Student: Which surface of the target does this nanobody cover? The target is a nuclear receptor domain-containing protein from Protostomia, possibly just one domain.

Target sequence: QLCVVCGDSSSGLHYGVLSCEACKAFFKRTVQGNIRYVCSSDGKCEITKKARRSCPACRMDKCLTMGMLREGSSL

Starting nanobody: QVQLQESGGGLVQPGGSLRLSCIASGRTLSDYSMGWFRQVPGKERTFVSGILWRSDTTYYVNSVKGRFTISRDRAKNTVYLQMNSLKPEDTAVYYCAAIDVSYYTYYWGQGTQVTVSS

Folding the sequences together gives this model.
């Protein structure tokens, strides 16, 4: 099973989607900390296991677009 | 606040096609991601397709790749889902979603029924 965000090994469903522990933790701290990121490039950064930390703005956009929901939210 | 209105659902035979539309009002969608989700009775809504607000990069759940195409007309604040080669397992209520990246909040339409049956 692969993380829908970055393609790393998935440990199961987190926030409603197949995701890895790293993307789970990233999403959790971003939402809990109300953190805002700015992409320093063109907004099309590739999010892979190797490169996922290089653009947190694009990573978060992908988390949301793939359907990650904050804890306590329902679809 | 964003208000979403879907259209285009209906009854279609296996192998047929439908085009869903979702018109947003209330705010400009340039700062929102858009997506389509679907729900069968008794189950949670599941992701179908999404379009990244920043770059128009598209994503699809594996079961619809090659059959469904998401697109957006920014001038009309409208997102589309072209659904081809429809199968009975595509039967669901389809919801348009707008994702506010600033508040991590989904805004949902009322849903449109798609039924694929002989």
């Amino acid at each position: 099973q692969l993380c829908v965000v970055c393609g790393d090994s998935s440990s199961g469903l987190h926030y409603g989607v197949l995701s890895c522990e790293a993307c789970k933790a990233f999403f959790k701290r971003t939402v809990q900390g109300n953190i805002r990121y700015v992409c320093s490039s063109d907004g099309k950064c590739e999010i892979t296991k190797k490169a996922r930390r290089s653009c947190p703005a694009c990573r978060m956009d992908k988390c949301l677009t793939m359907g990650m929901l904050r804890e306590g939210s329902s679809l | 606040q964003v208000q979403l209105q879907e259209s285009g659902g209906g009854l279609v035979q296996p192998g047929g096609s439908l085009r869903l539309s979702c018109i947003a009002s209330g705010r400009t969608l340039s700062d929102y991601s858009m997506g389509w989700f679907r729900q069968v009775p008794g189950k949670e809504r599941t992701f179908v397709s999404g379009i990244l607000w920043r770059s128009d990069t598209t994503y699809y759940v594996n079961s619809v790749k090659g059959r469904f195409t998401i697109s957006r007309d920014r001038a009309k604040n409208t997102v589309y889902l072209q659904m081809n080669s429809l199968k009975p397992e595509d039967t669901a209520v389809y919801y348009c979603a707008a994702i506010d990246v600033s508040y991590y909040t989904y805004y949902w339409g009322q849903g449109t029924q798609v039924t694929v049956s002989s």

Tutor: It covers the target's helix from Met60 to Met66, the loop that follows, and a neighbouring patch around Val31, Arg36 and Lys44. Numbering is sequential along each chain, with no antibody scheme. All structures and binding effects here are computed, not measured, and may be mistaken. Each trial alters the template, the best binder so far.

Student: What would you expect from changing the binder's tyrosine 106 to histidine?

Tutor: Expect much stronger binding; this becomes the template. In CDR3, tyrosine hydrogen-bonds to the target's backbone at Leu64 and Met68 and lies against Gly67, Met68 and Leu69. Histidine keeps the Leu64 bond and rests on Leu64 and Leu69. The binder's Ser33 also switches its hydrogen bond from the target's Thr65 to Asp61, so the smaller ring may let the nanobody settle differently.

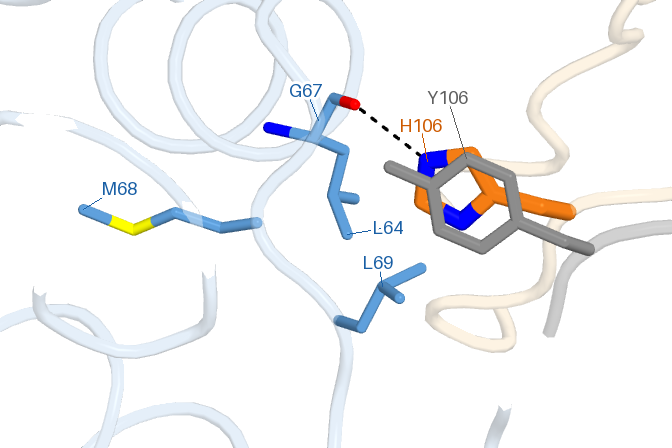
Tyrosine 106 to histidine near Leu64, Gly67, Met68 and Leu69, with the old side chain gray, the new orange and target residues blue. In every panel, a dashed line is a polar contact in that particular model; the discussion ignores those that don't recur across predictions.

Student: Is tyrosine 59 to tryptophan with tyrosine 104 to asparagine worth pursuing?

Tutor: No, it is predicted to bind worse. In CDR2, Trp59 keeps the target's Lys62 and Met66 and adds Thr65. In CDR3, Tyr104 touches the target's Thr30, Val31, Asn34, Met60, Leu64 and Arg70 and hydrogen-bonds to the Ile35 backbone, whereas asparagine makes no lasting contact. Vacating that patch is the likelier cause, though the substitutions come together.

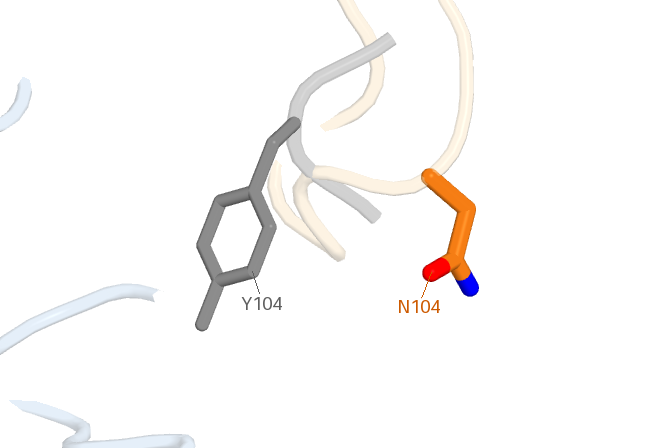
Tyrosine 104 to asparagine, with the old binder overlaid on the new pose and no target residue near enough to draw.

Student: Summarise the binding consequence of tyrosine 104 to valine.

Tutor: Reduced binding is predicted. Valine touches the target's Phe27, Met60 and Arg70, but loses the Ile35 bond and much of the ring's packing. It is nonpolar but probably too short.

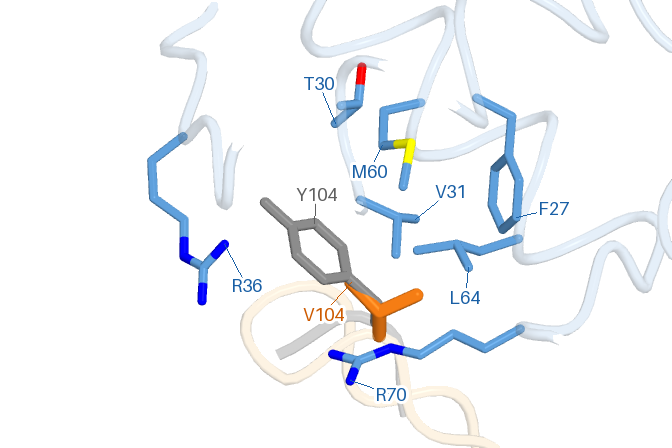
Tyrosine 104 to valine amid the target's Phe27, Val31, Met60 and Arg70.

Student: Does tyrosine 104 to methionine improve or worsen binding?

Tutor: Neither; it looks neutral in the prediction, so the template stays. Methionine loses the Ile35 bond and Arg70 but still reaches the target's Thr30, Val31, Asn34, Met60 and Leu64. Filling this largely greasy patch seems to matter more than the hydrogen bond.

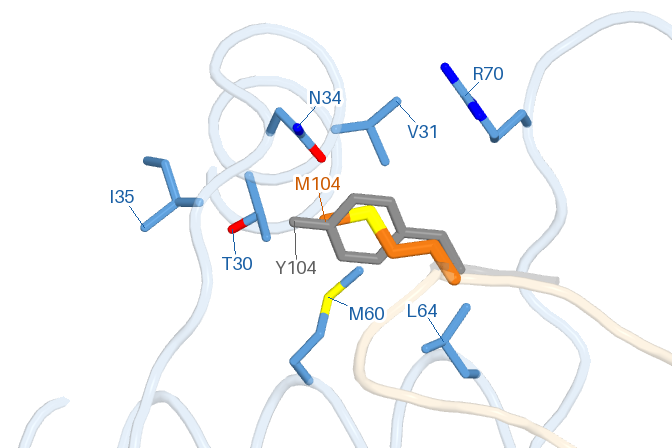
Tyrosine 104 to methionine amid the target's Thr30, Val31, Met60 and Leu64.

Student: Following glycine 50 to asparagine, how does the binder compare with the template?

Tutor: It is predicted to bind far worse. Gly50 in CDR2 only grazes the target's Thr65, and with asparagine no reliable pose emerges. There may be no room for a side chain, but there are no dependable contacts to confirm that.

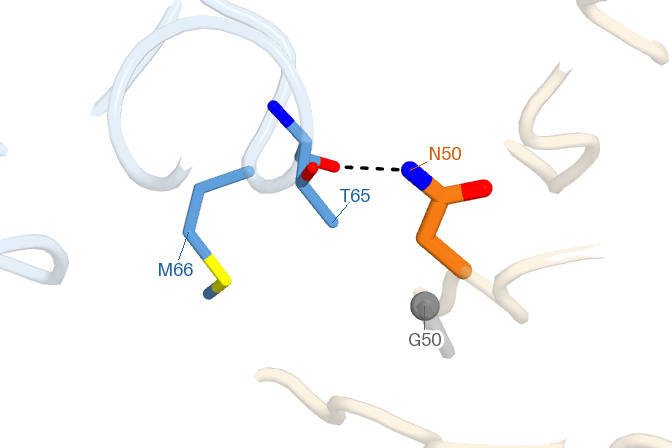
Glycine 50 to asparagine near the target's Thr65 and Met66.

Student: Does serine 55 to glutamate bring stronger binding?

Tutor: No, predicted binding weakens sharply. Ser55 in CDR2 rests against the target's Lys44, and glutamate adds a salt bridge to it. However, the binder's Ser33 loses its bond to Asp61, Ile99 leaves Thr65 and Tyr104 leaves Asn34. Accommodating the longer side chain may shift the whole interface.

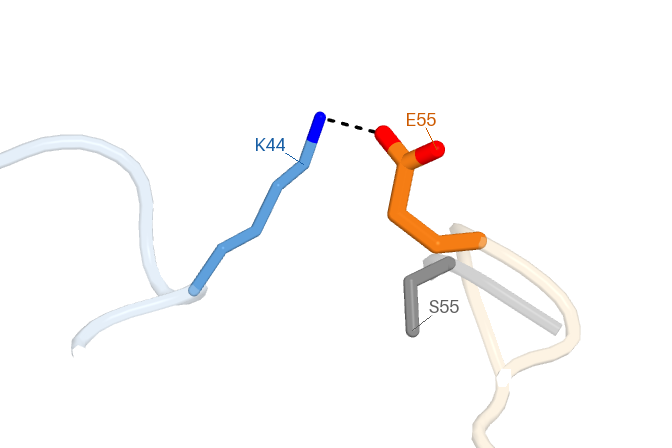
Serine 55 to glutamate by the target's Lys44, with the old binder overlaid on the new pose.

Student: What would you expect from serine 33 to aspartate with tyrosine 59 to isoleucine?

Tutor: Expect much weaker binding. Ser33 in CDR1 hydrogen-bonds to the target's Asp61; aspartate bonds to Thr65 instead and puts a negative charge beside Asp61. Ile59 keeps the target's Met66 but loses Lys62. Repulsion and lost packing could both contribute.

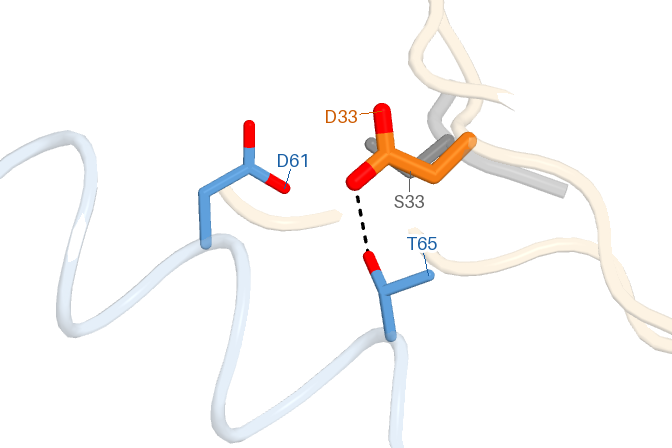
Serine 33 to aspartate near the target's Asp61 and Thr65.

Student: Is tyrosine 104 to aspartate worth pursuing?

Tutor: No, it is modelled to bind worse. Aspartate forms a salt bridge with the target's Arg36, but of the ring's partners retains only Val31 and Met60. A charge pair apparently cannot replace broad nonpolar coverage.

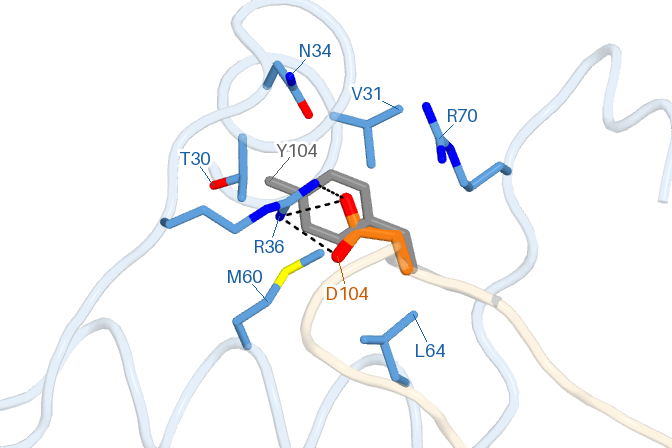
Tyrosine 104 to aspartate amid the target's Val31, Arg36 and Met60.

Student: Summarise the consequence of isoleucine 99 to leucine with serine 102 to tyrosine.

Tutor: Greatly reduced binding is predicted. In CDR3, Leu99 still meets the target's Leu64 and Thr65, while Tyr102 keeps the backbone hydrogen bond to Arg36 and adds packing there. Elsewhere, the binder's Phe37 loses Met66, Phe47 loses Thr65 and Tyr104 loses Asn34. The local contacts don't explain the drop or single out either substitution.

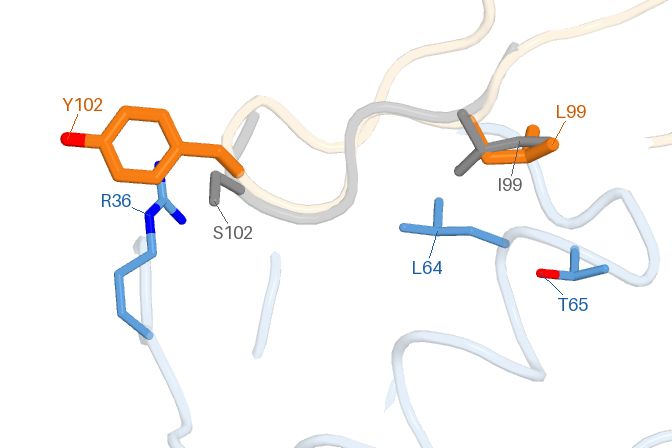
Isoleucine 99 to leucine and serine 102 to tyrosine near the target's Arg36, Leu64 and Thr65.

Student: Does isoleucine 99 to valine improve or worsen binding?

Tutor: Neither, by the prediction, and the template stays. Valine also touches the target's Leu64 and Thr65, although the binder's Phe47 loses Thr65. Isoleucine's extra carbon seems dispensable.

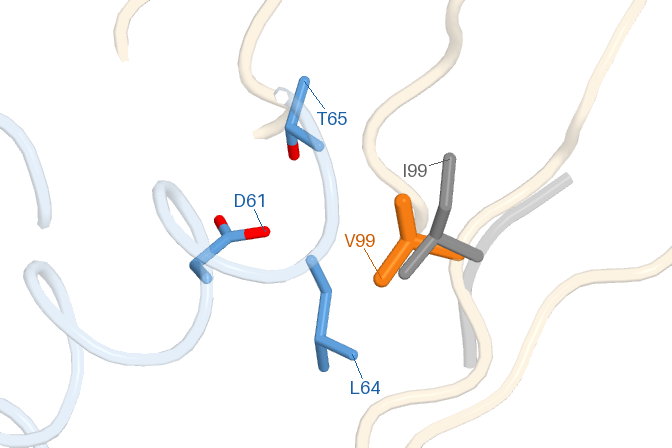
Isoleucine 99 to valine near the target's Asp61, Leu64 and Thr65.

Student: Following valine 101 to threonine and histidine 106 to isoleucine, how does the binder compare?

Tutor: It is predicted to bind far worse than the template. In CDR3, Thr101 keeps the target's Asp61 and Ile106 keeps Leu69, but both lose Leu64. Isoleucine's side chain also cannot make histidine's hydrogen bond. Loosening the hold on Leu64 is a plausible cause, with each substitution's share unknown.

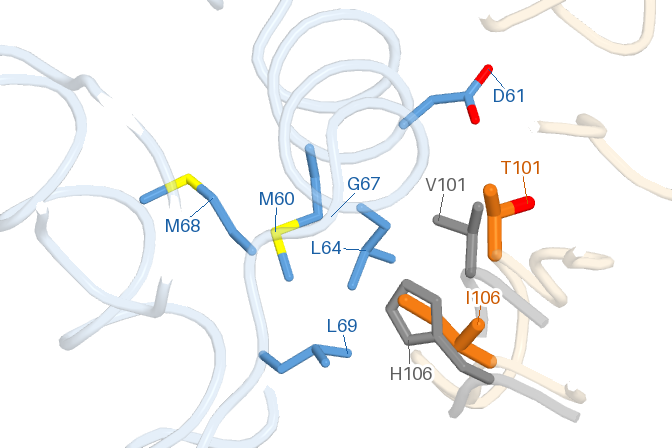
Valine 101 to threonine and histidine 106 to isoleucine near the target's Asp61, Leu64 and Leu69.

Student: Does serine 102 to glycine bring stronger binding?

Tutor: No; predicted binding roughly matches the template, which stays. This residue bonds to the target's Arg36 through its backbone, which glycine does equally, so the serine side chain appears to add little.

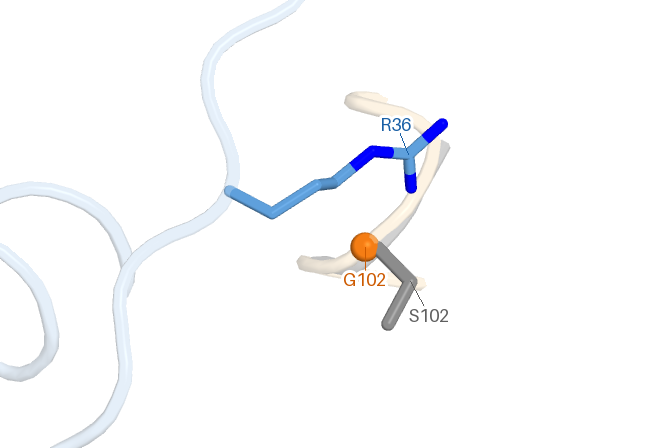
Serine 102 to glycine beside the target's Arg36.

Student: What would you expect from tyrosine 59 to alanine?

Tutor: Expect weaker binding. Alanine keeps the target's Met66 but loses Lys62. The binder's Leu52 picks up Lys62, but amid other shifts its Val101 loses Leu64. The ring probably helps steady the nanobody on the helix.

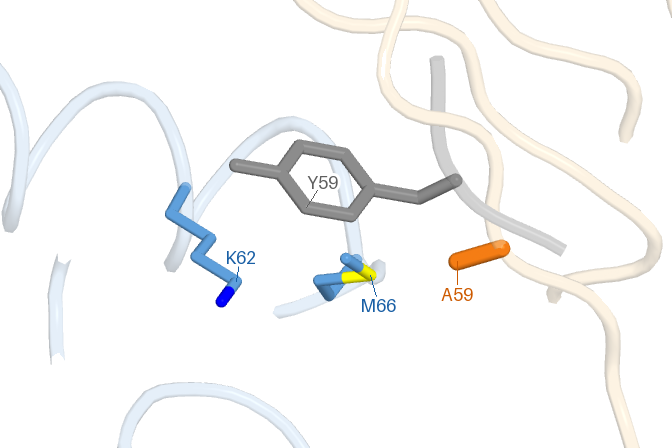
Tyrosine 59 to alanine near the target's Lys62 and Met66.

Student: Is threonine 57 to valine with tyrosine 104 to phenylalanine worth pursuing?

Tutor: Yes, it is predicted to bind better, and both substitutions enter the template. In CDR2, Thr57 scarcely reaches the target's Lys44, whereas valine packs against it, presumably along lysine's hydrocarbon stretch. Phe104 gives up the Ile35 bond but keeps the ring's packing and adds the target's Arg36. Either substitution, or both, could supply the gain.

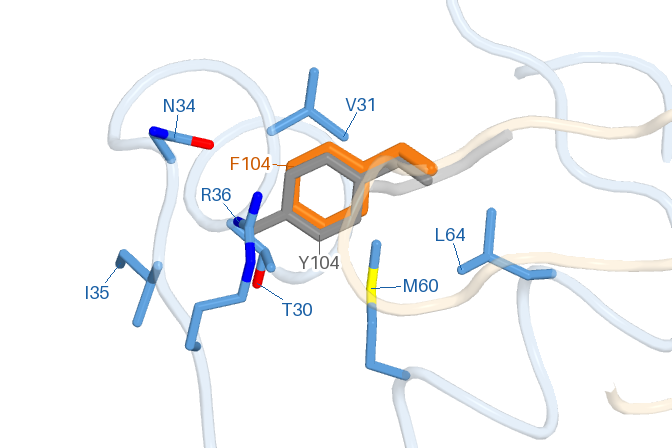
Tyrosine 104 to phenylalanine amid the target's Val31, Ile35, Arg36, Met60 and Leu64.

Student: Summarise the binding consequence of serine 55 to glycine.

Tutor: Enhanced binding is predicted, making this the template. Ser55 by now touches the target's Gly43 and Lys44 and hydrogen-bonds to the Gly43 backbone. Glycine merely brushes that loop, but the binder's Arg54 gains hydrogen bonds to the target's backbone at Cys39 and Ser41. Extra room or flexibility may let the arginine settle, which fits the poor showing of the bulkier glutamate.

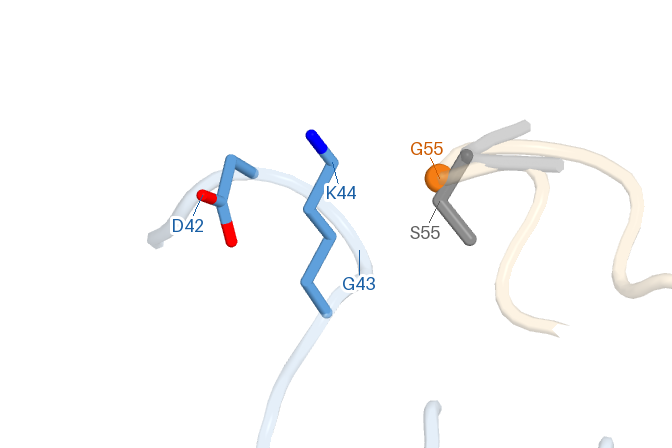
Serine 55 to glycine near the target's Asp42, Gly43 and Lys44.

Student: Does leucine 52 to tyrosine with tyrosine 59 to serine improve or worsen binding?

Tutor: It worsens predicted binding greatly. In the template, CDR2's Leu52 lies on the target's Asp61 and Thr65, and Tyr59 on Lys62 and Met66. The variant has no trustworthy pose to interpret. Crowding at 52 and a missing ring at 59 are both possible causes.

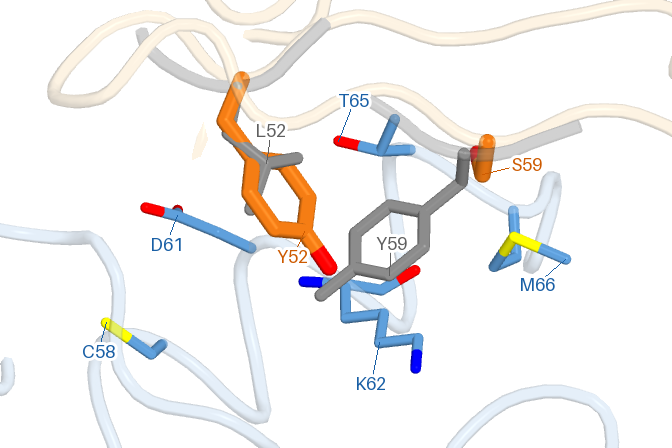
Leucine 52 to tyrosine and tyrosine 59 to serine near the target's Asp61, Lys62, Thr65 and Met66.

Student: Following threonine 105 to glutamate, how does the binder compare?

Tutor: It is predicted to bind comparably, so the template stays. Thr105 in CDR3 hardly meets the target's Arg70. Glutamate forms a salt bridge with it, while the binder's Phe104 loses Arg36. These may cancel, or the bridge may be worth little in water.

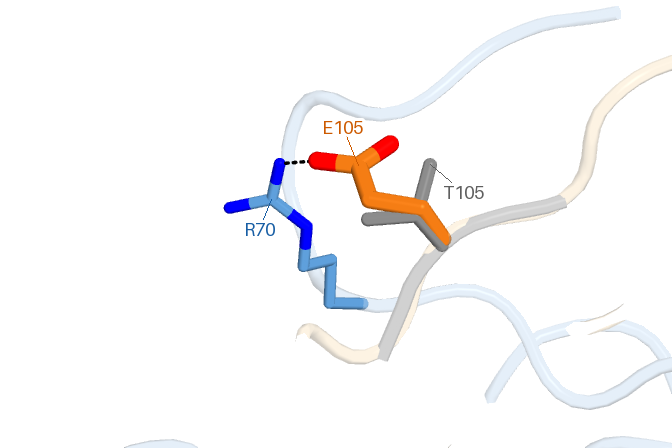
Threonine 105 to glutamate beside the target's Arg70.

Student: Does methionine 34 to phenylalanine with threonine 105 to glutamate bring stronger binding?

Tutor: No; modelled binding about matches the template, and neither is kept. In CDR1, Phe34 only skims the target's Thr65, as methionine does. Glu105 again pairs with Arg70 while Phe104 loses Arg36, so the added ring seems to change little.

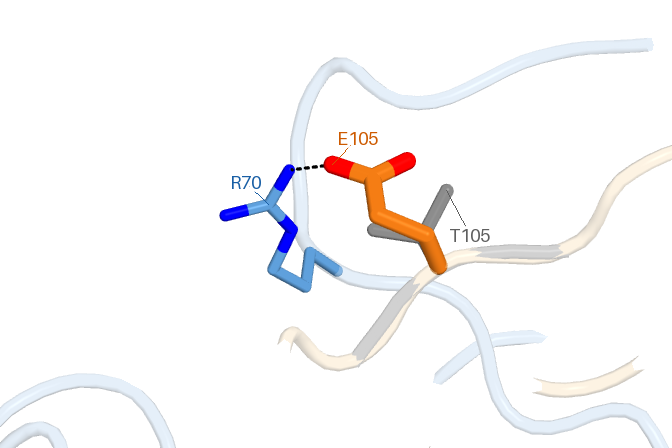
Threonine 105 to glutamate beside the target's Arg70.

Student: Which design is best overall?

Tutor: The one combining tyrosine 106 to histidine, threonine 57 to valine, tyrosine 104 to phenylalanine and serine 55 to glycine. It is predicted to bind far better than the starting nanobody, with a confidently modelled interface.

Final sequence: QVQLQESGGGLVQPGGSLRLSCIASGRTLSDYSMGWFRQVPGKERTFVSGILWRGDVTYYVNSVKGRFTISRDRAKNTVYLQMNSLKPEDTAVYYCAAIDVSYFTHYWGQGTQVTVSS

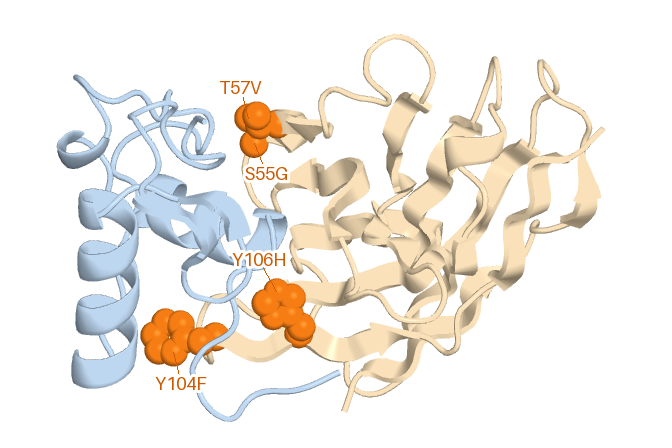
The final complex, with the target pale blue, the binder pale orange and side chains that differ from the start as orange spheres.

Student: What does this target want from a binder?

Tutor: The predictions favor a close fit around the target's Leu64, using the binder's His106 to bond to its backbone, Val101 beside it, and isoleucine or valine at 99. They favor a large nonpolar side chain at binder position 104, over the target's Val31, Met60 and Leu64: phenylalanine is in the best design, and tyrosine or methionine also serves.

Along the target's helix, the favored binder keeps Ser33 bonded to Asp61, Leu52 on Asp61 and Thr65, and Tyr59 on Lys62 and Met66. Its framework residues Phe37, Phe47, Arg45 and Trp108, never varied, extend the cover toward the target's Leu75. Glycine suits binder position 55, with Arg54 bonding to the target's loop backbone and Val57 against Lys44.

The predictions argue against short side chains at 104, removing the ring at 59, adding bulk at 50 or 55 and, less certainly, placing an acid beside the target's Asp61. New salt bridges from binder positions 55, 104 and 105 bring no predicted gain, so shape and nonpolar coverage come ahead of added charge.